Side-chain choices in a minibinder against an Acinetobacter DUF3828 protein

The target is a DUF3828 domain-containing protein from Acinetobacter: MKLIIFICALFAVSNSFAESNPSFEDQYYRLLTKYIEAQTQGSDVYRYSDGSEVTNPADKIKIQAERDCKTWRANKAFTAHIVDNFKAYEASKDKPFFIKASKAEWTKDLKDLDDKLNNSENSCQ

The starting design is an 89-residue minibinder: SEEMIEEIVDEIIEEVKEELGVEEELPEEMREDMLEAFKFLQSKLEDPDDPEKIEEIRKRLTGLLKFAVQEDIAAKANGRPSRFRRGSQ

Backbone model:
């Protein structure tokens, strides 16, 4: 019984060894997609939550500020994933659509995003 | 199939070029990146032929390509390297 269970576990593990770091890569693409979606929500047309078009200039400014905050939060989540998992990022960076940068550059980007989000003038809190 | 993937990728490229007003050919590297990315994402599916999942991959890659092309445009306009080519090998 123990030998049969051990053999089955070895075959299952062998199949898993064919994968490099799929959870990091899947999360990278997912977070990048969310950042892109947040960025593209800034179309030329501003809409209230009910879908009606915004024509008031002050409301457009407020909605754009909210879009900027959403984009910065999504970019922060994406950038933090890279900084927090930098060894896996370095092992995967030749994959398509991987943004190439040093850990220092990613860390600076993360700090700049934190500064934007914590700046009271941006109203992201 | 390989032929279907190439057709989808070429459709995405033309859609993005049209949307962004790009008339020149995209770099060959971007097309190869699109093909490789599509194959990678498809390989993670439980059913690689699931049409609903294939459509999700198509939408995701359209967004990724648009973002990369926009970054190239902005980088050129600002005299800086693209983030996708920053420190490139």
């Amino acid at each position: 019984m123990k030998l049969i269970i051990f053999i089955c576990a070895l075959f299952a593990v062998s199949n898993s060894f064919a994968e490099s770091n799929p959870s990091f890569e899947d999360q990278y693409y997912r977070l990048l997609t969310k950042y892109i979606e947040a960025q593209t929500q800034g179309s030329d047309v501003y809409r209230y939550s009910d879908g009606s078009e915004v024509t008031n200039p002050a409301d457009k400014i407020k909605i754009q500020a909210e879009r900027d905050c959403k984009t910065w939060r999504a970019n922060k989540a994406f950038t933090a994933h890279i900084v927090d998992n930098f060894k896996a990022y370095e092992a995967s960076k030749d994959k398509p659509f991987f943004i190439k940068a040093s850990k220092a550059e990613w860390t600076k980007d993360l700090k700049d995003l934190d500064d934007k989000l914590n700046n009271s003038e941006n109203s992201c809190q | 199939s390989e032929e279907m993937i190439e057709e989808i990728v070429d459709e995405i490229i033309e859609e993005v070029k049209e949307e962004l007003g790009v008339e020149e050919e995209l770099p060959e590297e971007m097309r190869e990146d699109m093909l490789e990315a599509f194959k990678f994402l498809q390989s993670k599916l439980e059913d690689p032929d699931d049409p609903e999942k294939i459509e999700e991959i198509r939408k995701r890659l359209t967004g990724l390509l648009k973002f990369a092309v926009q970054e190239d445009i902005a980088a050129k306009a600002n005299g800086r390297p693209s983030r996708f080519r920053r420190g490139s090998q």

All structures and binding outcomes here are computed predictions, not measurements.

In our computational screen, the binder mutation S88→H is predicted to leave binding about the same. S88 lies in a loop and has no steady contact with the target, and histidine only grazes target K100. Elsewhere, binder L64 loses its packing against target I36, and binder F67 loses target Y35 and Q39. The starting design remains the template, meaning the best design so far, on which the next variant is built.

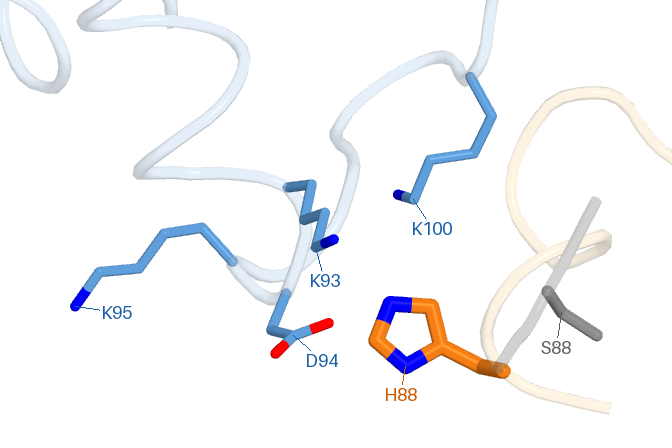
S88→H near target K93, D94, K95 and K100, with the old binder laid onto the new pose, the old side chain gray, the new one orange and target residues blue. Each close-up shows one of several predicted models, with close polar atoms joined by dashes; some don't hold up in repeat predictions, and the text doesn't count them.

Predicted affinity following F67→Y turns out essentially unchanged. In binder helix 3, F67 rests against target Y35, I36 and Q39. Tyrosine keeps the contacts with Y35 and I36, which suggests that the ring does the useful work and the hydroxyl adds little. The template keeps F67.

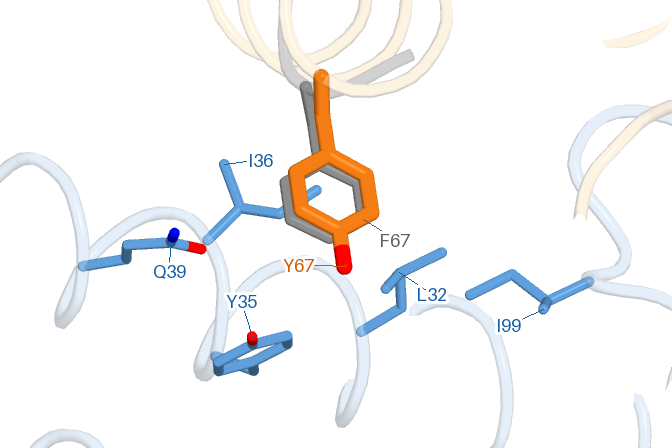
F67→Y beside target L32, Y35, I36, Q39 and I99.

Now, when it comes to L65→T, modelled binding gets better. This helix 3 leucine packs against target F97, whereas threonine only brushes it, and binder L61 now meets that ring. The gain comes even though binder L64 loses target I36 and binder F67 loses target Y35 and Q39. A smaller side chain may let F97 settle better among its binder neighbours. This variant becomes the template.

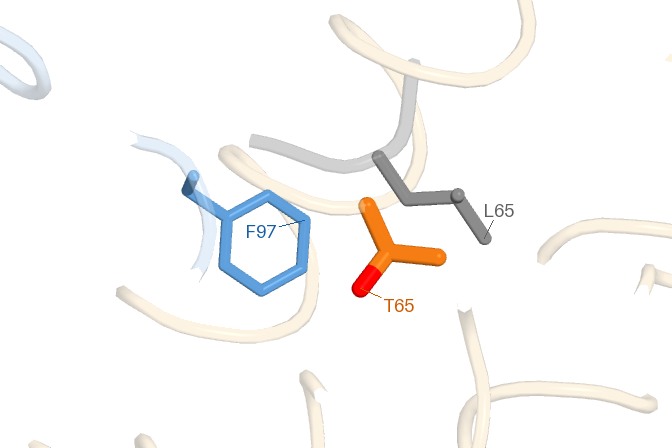
L65→T beside target F97.

Judged against the template, F84→D confers greatly diminished binding in the prediction. From a binder loop, F84 lies against target F97, F98 and I99; with aspartate, the binder cannot be placed with confidence. A short, charged side chain is probably a poor substitute for a ring covering these hydrophobic residues. F84 stays.

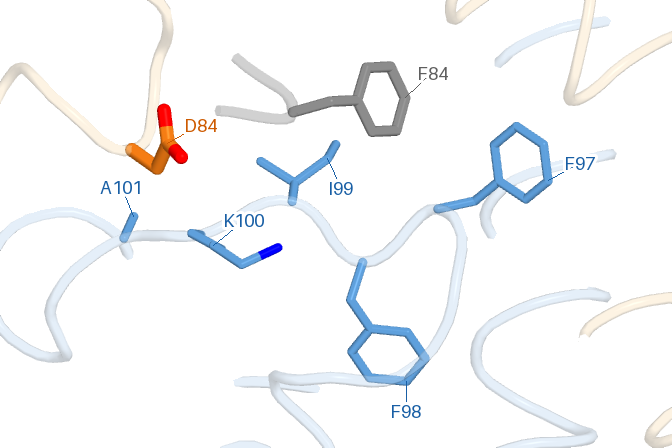
F84→D laid onto the earlier design's pose, with target F97 through A101.

What happens to predicted binding with F40→Y is that it goes up. In binder helix 2, F40 contacts target E25, D26 and Y29. Tyrosine still packs against E25 and Y29 and adds hydrogen bonds to the backbone and side chain of D26. The pose shifts, bringing binder L64 back to target I36 and binder F67 back to target Y35. A ring with a polar tip seems to suit this partly polar patch, and Y40 joins T65 in the template.

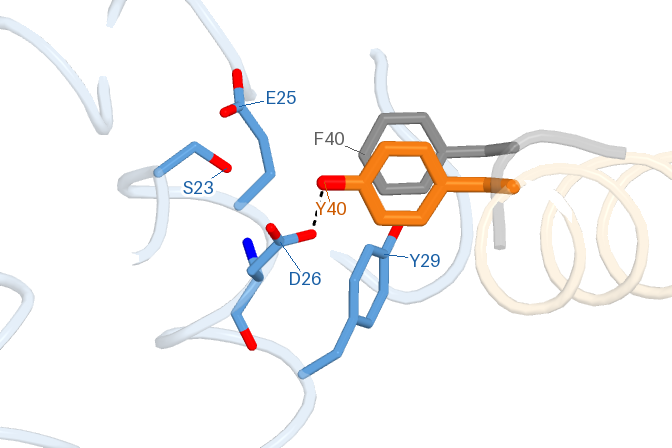
F40→Y among target S23, E25, D26 and Y29.

Against the target, R60→Y makes for a far worse predicted binder. R60, in binder helix 3, lies against target T33, and the tyrosine variant has no reliable pose. Arginine's long, flexible chain may fit where a rigid ring cannot, though there are no new contacts to check this against. The template retains R60.

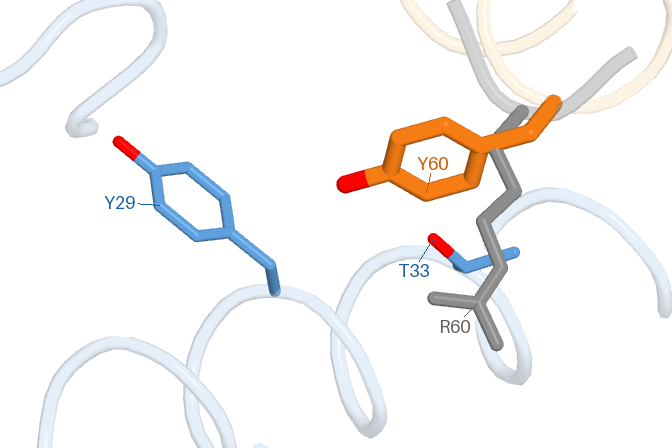
R60→Y beside target Y29 and T33.

In our screen, E46→P is predicted to make little difference to binding. Neither glutamate nor proline at this binder loop position touches the target steadily. Removing the charge and restricting the backbone both appear tolerable here, but the mutation is not carried forward.

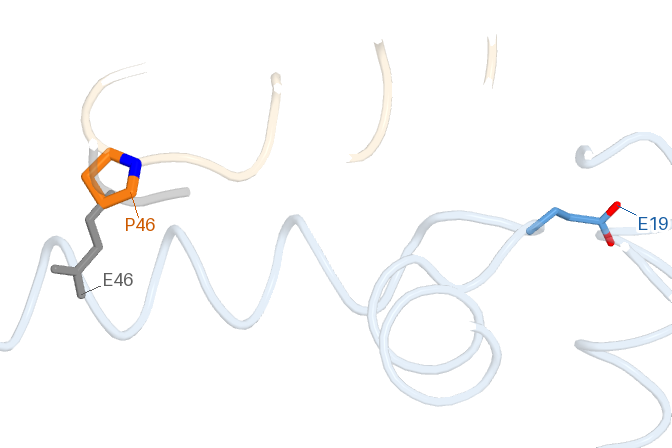
E46→P with target E19.

Computed affinity following M34→R turns out far lower. M34 extends from binder helix 2 to target F97, and with arginine the model finds no convincing arrangement of the complex. Both side chains are long and flexible, so the likely problem is a bulky, charged tip in a close, nonpolar space. M34 is kept.

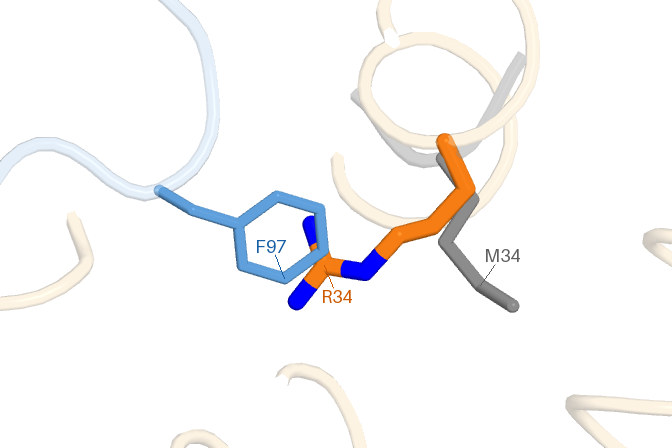
M34→R laid onto the earlier design's pose, with target F97.

When it comes to Q70→L, predicted binding gets much worse. Neither residue at this helix 3 position makes steady contact with the target, yet the pose shifts. The contacts do not explain the loss, and the template keeps its glutamine.

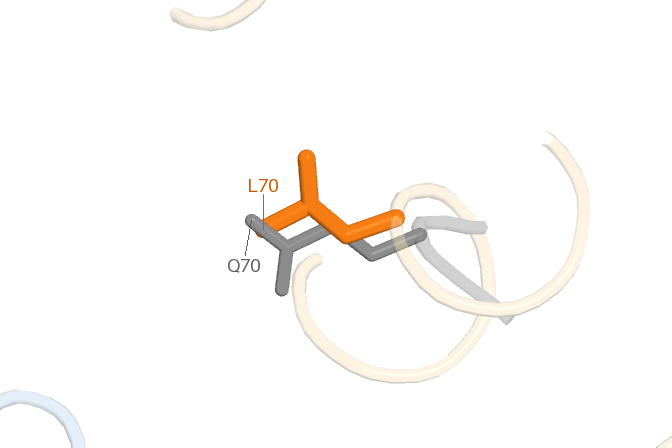
Q70→L, with no target residue close enough to be drawn.

Compared with the template, L61→F is expected to confer sharply diminished binding. L61 is the helix 3 residue that came to meet target F97 when T65 was introduced. With phenylalanine there, no dependable pose emerges. The replacement is still hydrophobic, so size or shape is the more plausible cause: another ring may crowd the space around F97. L61 remains.

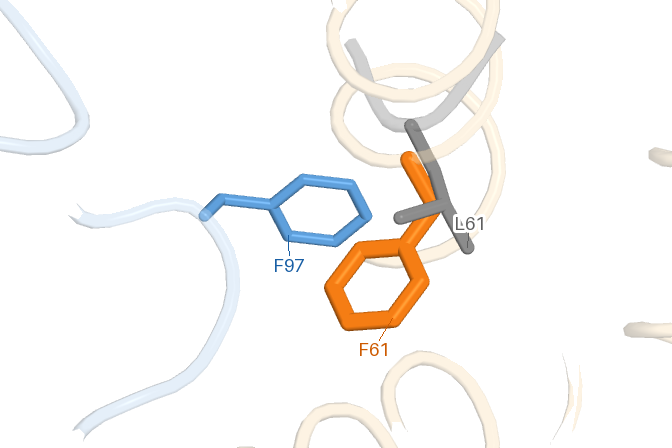
L61→F beside target F97.

What happens to modelled binding with D33→I is that it drops steeply. D33, in binder helix 2, contacts target P96, and isoleucine reaches both P96 and F97. However, the pose shifts, separating binder L64 from target I36 and undoing the packing of binder R83 against target I99. The local hydrophobic gain apparently comes at the expense of the wider fit, and D33 stays.

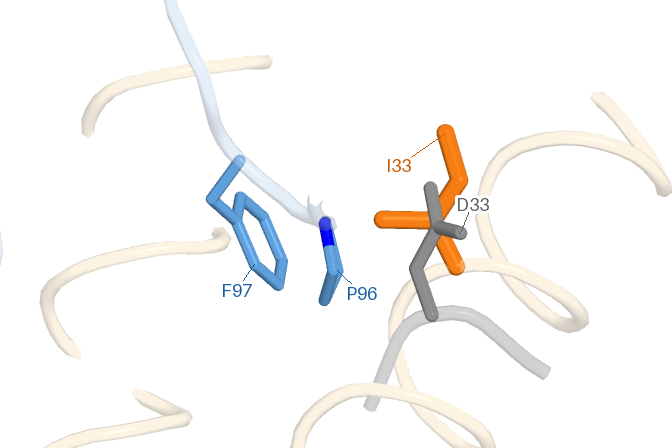
D33→I beside target P96 and F97.

Against the target, L64→F makes for a far better binder in the prediction. From helix 3, leucine touches target L32, I36 and F97. Phenylalanine keeps these partners and extends to target Y29 and T33. Binder R60 also gains hydrogen bonds to target T33 and the backbone of Y29, while binder F67 picks up target L32. The larger ring probably fills the space between the target's helix and its F97 loop more completely. The template now carries Y40, F64 and T65.

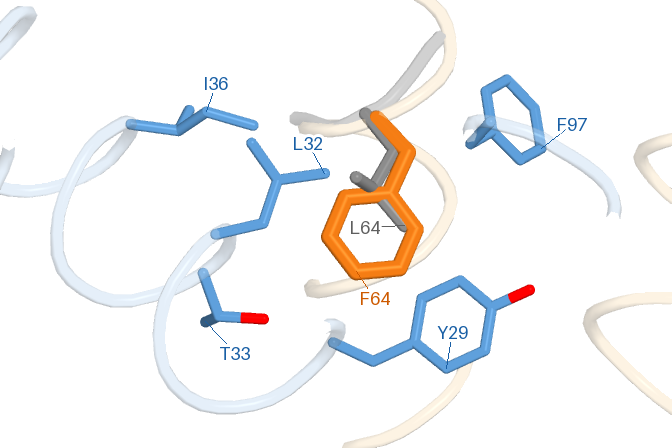
L64→F among target Y29, L32, T33, I36 and F97.

In our computational screen, F84→Y is predicted to weaken binding. The binder's loop phenylalanine contacts target F97, F98 and I99, whereas tyrosine loses F98. The penalty is milder than with aspartate, consistent with a site that favors a ring and prefers it entirely nonpolar. The template keeps F84.

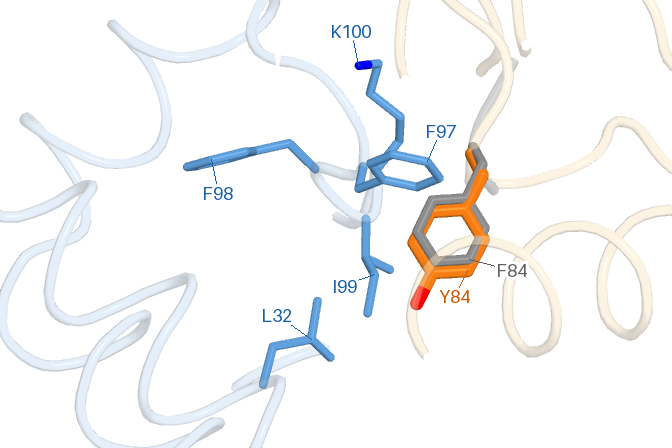
F84→Y among target L32, F97, F98, I99 and K100.

Predicted affinity following M34→Y turns out much lower. Tyrosine packs against target F97 as methionine does, but contacts change farther away. Binder Y40 trades the hydrogen bonds it now makes to target S23 and the D26 backbone for a bond to target E25, and binder R60 loses its bond to the target Y29 backbone. The bulky ring may disturb how the binder's helices sit, and M34 is retained.

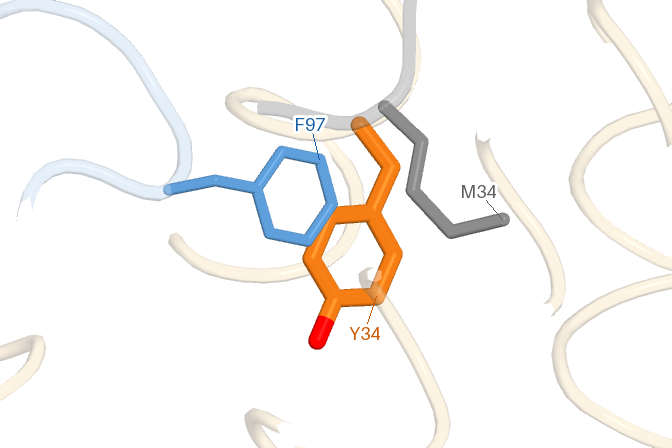
M34→Y beside target F97.

Now, with T65→I, computed binding gets far worse. Threonine skims target F97, while isoleucine has no steady target contact. The pose shifts, and hydrogen bonds disappear from binder Y40 to target S23 and the D26 backbone, and from binder R60 to the target Y29 backbone. Since threonine outperforms both leucine and isoleucine, this position seems to favor a smaller or more polar residue. T65 stays.

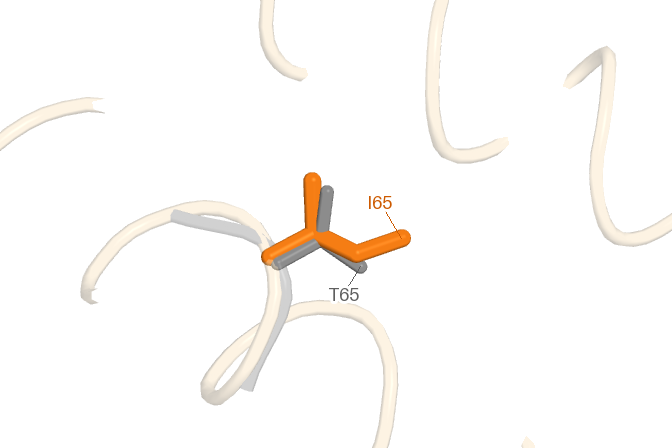
T65→I, with the old binder laid onto the new pose and no target residue near enough to draw.

Judged against the template, F67→E confers much weaker predicted binding. Binder F67 now rests on target L32, Y35 and I36, and glutamate leaves the binder's placement uncertain. Tyrosine was tolerated here in the starting design, so the likely cost is losing the ring and bringing a charge to a hydrophobic helix face. F67 is kept.

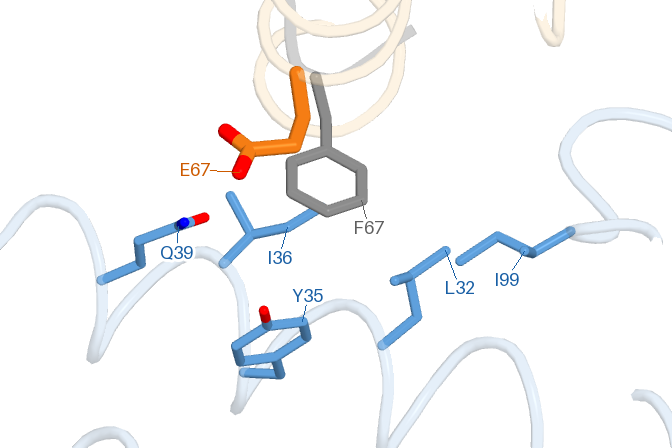
F67→E laid onto the earlier design's pose, with target L32, Y35, I36, Q39 and I99.

What happens to predicted binding with M34→V is that it more or less stays put. Valine preserves the contact with target F97, which gains binder D33 as a partner and loses binder L61. Binder Y40 and R60 lose their hydrogen bonds to the target backbone, so those losses alone need not mean a poor outcome. Unlike arginine or tyrosine, a modest nonpolar side chain seems acceptable here. The template is unchanged.

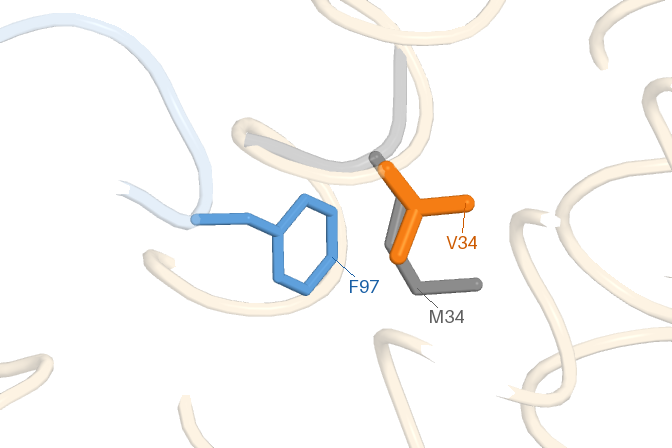
M34→V beside target F97.

Against the target, F64→Y is predicted to make for a far worse binder. Tyrosine retains the packing with target Y29, L32, T33, I36 and F97, and adds hydrogen bonds to T33 and the Y29 backbone. Meanwhile, binder R60 loses its own bond to that backbone, and binder Y40 loses its bonds to target S23 and the D26 backbone. The hydroxyl may compete with R60 and be costly to bury in an already filled space. F64 remains.

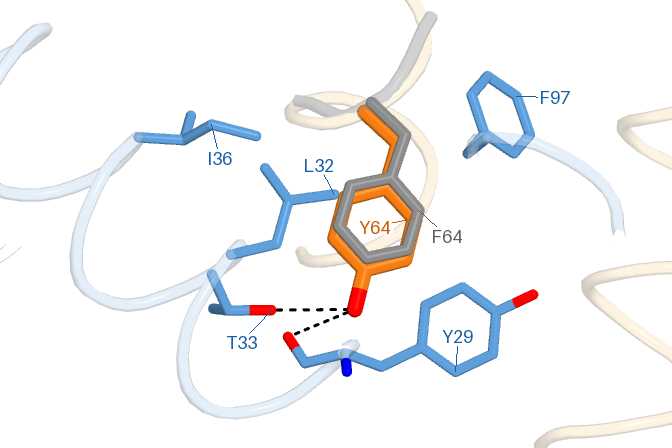
F64→Y among target Y29, L32, T33, I36 and F97.

The best design overall carries F40→Y + L64→F + L65→T. It is predicted to bind far better than the starting design, and its interface is modelled with confidence.

Its sequence is: SEEMIEEIVDEIIEEVKEELGVEEELPEEMREDMLEAFKYLQSKLEDPDDPEKIEEIRKRLTGFTKFAVQEDIAAKANGRPSRFRRGSQ

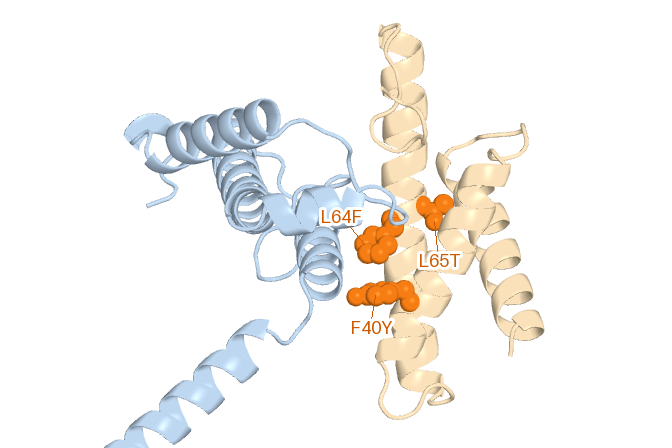
The whole final complex, with the target pale blue, the binder pale orange and the side chains that differ from the start as orange spheres.

The predictions favor a binder that surrounds target F97 with well-fitted nonpolar side chains and covers the adjacent target helix from Y29 to I36. Phenylalanine at binder position 64 bridges these regions. Binder position 67 favors an aromatic ring against the helix, and position 84 favors phenylalanine against target F97, F98 and I99. Around target F97, the preferred binder residues are methionine or valine at 34, leucine at 61 and the small threonine at 65.

At the polar contacts, the predictions favor binder Y40, hydrogen bonding to target S23 and the D26 backbone, and binder R60, bonding to target T33 and the Y29 backbone. Binder D33, E36, A37, A68 and R83 complete the interface along the target loop from P96 to K100, though of these only D33 is varied.

The changes to avoid are charge at binder positions 34, 67 and 84, rings at 34, 60 and 61, hydroxyls on the rings at 64 and 84, isoleucine at 33 or 65, and leucine at 70. In these models, an added contact is worth having only when the rest of the interface still fits around it.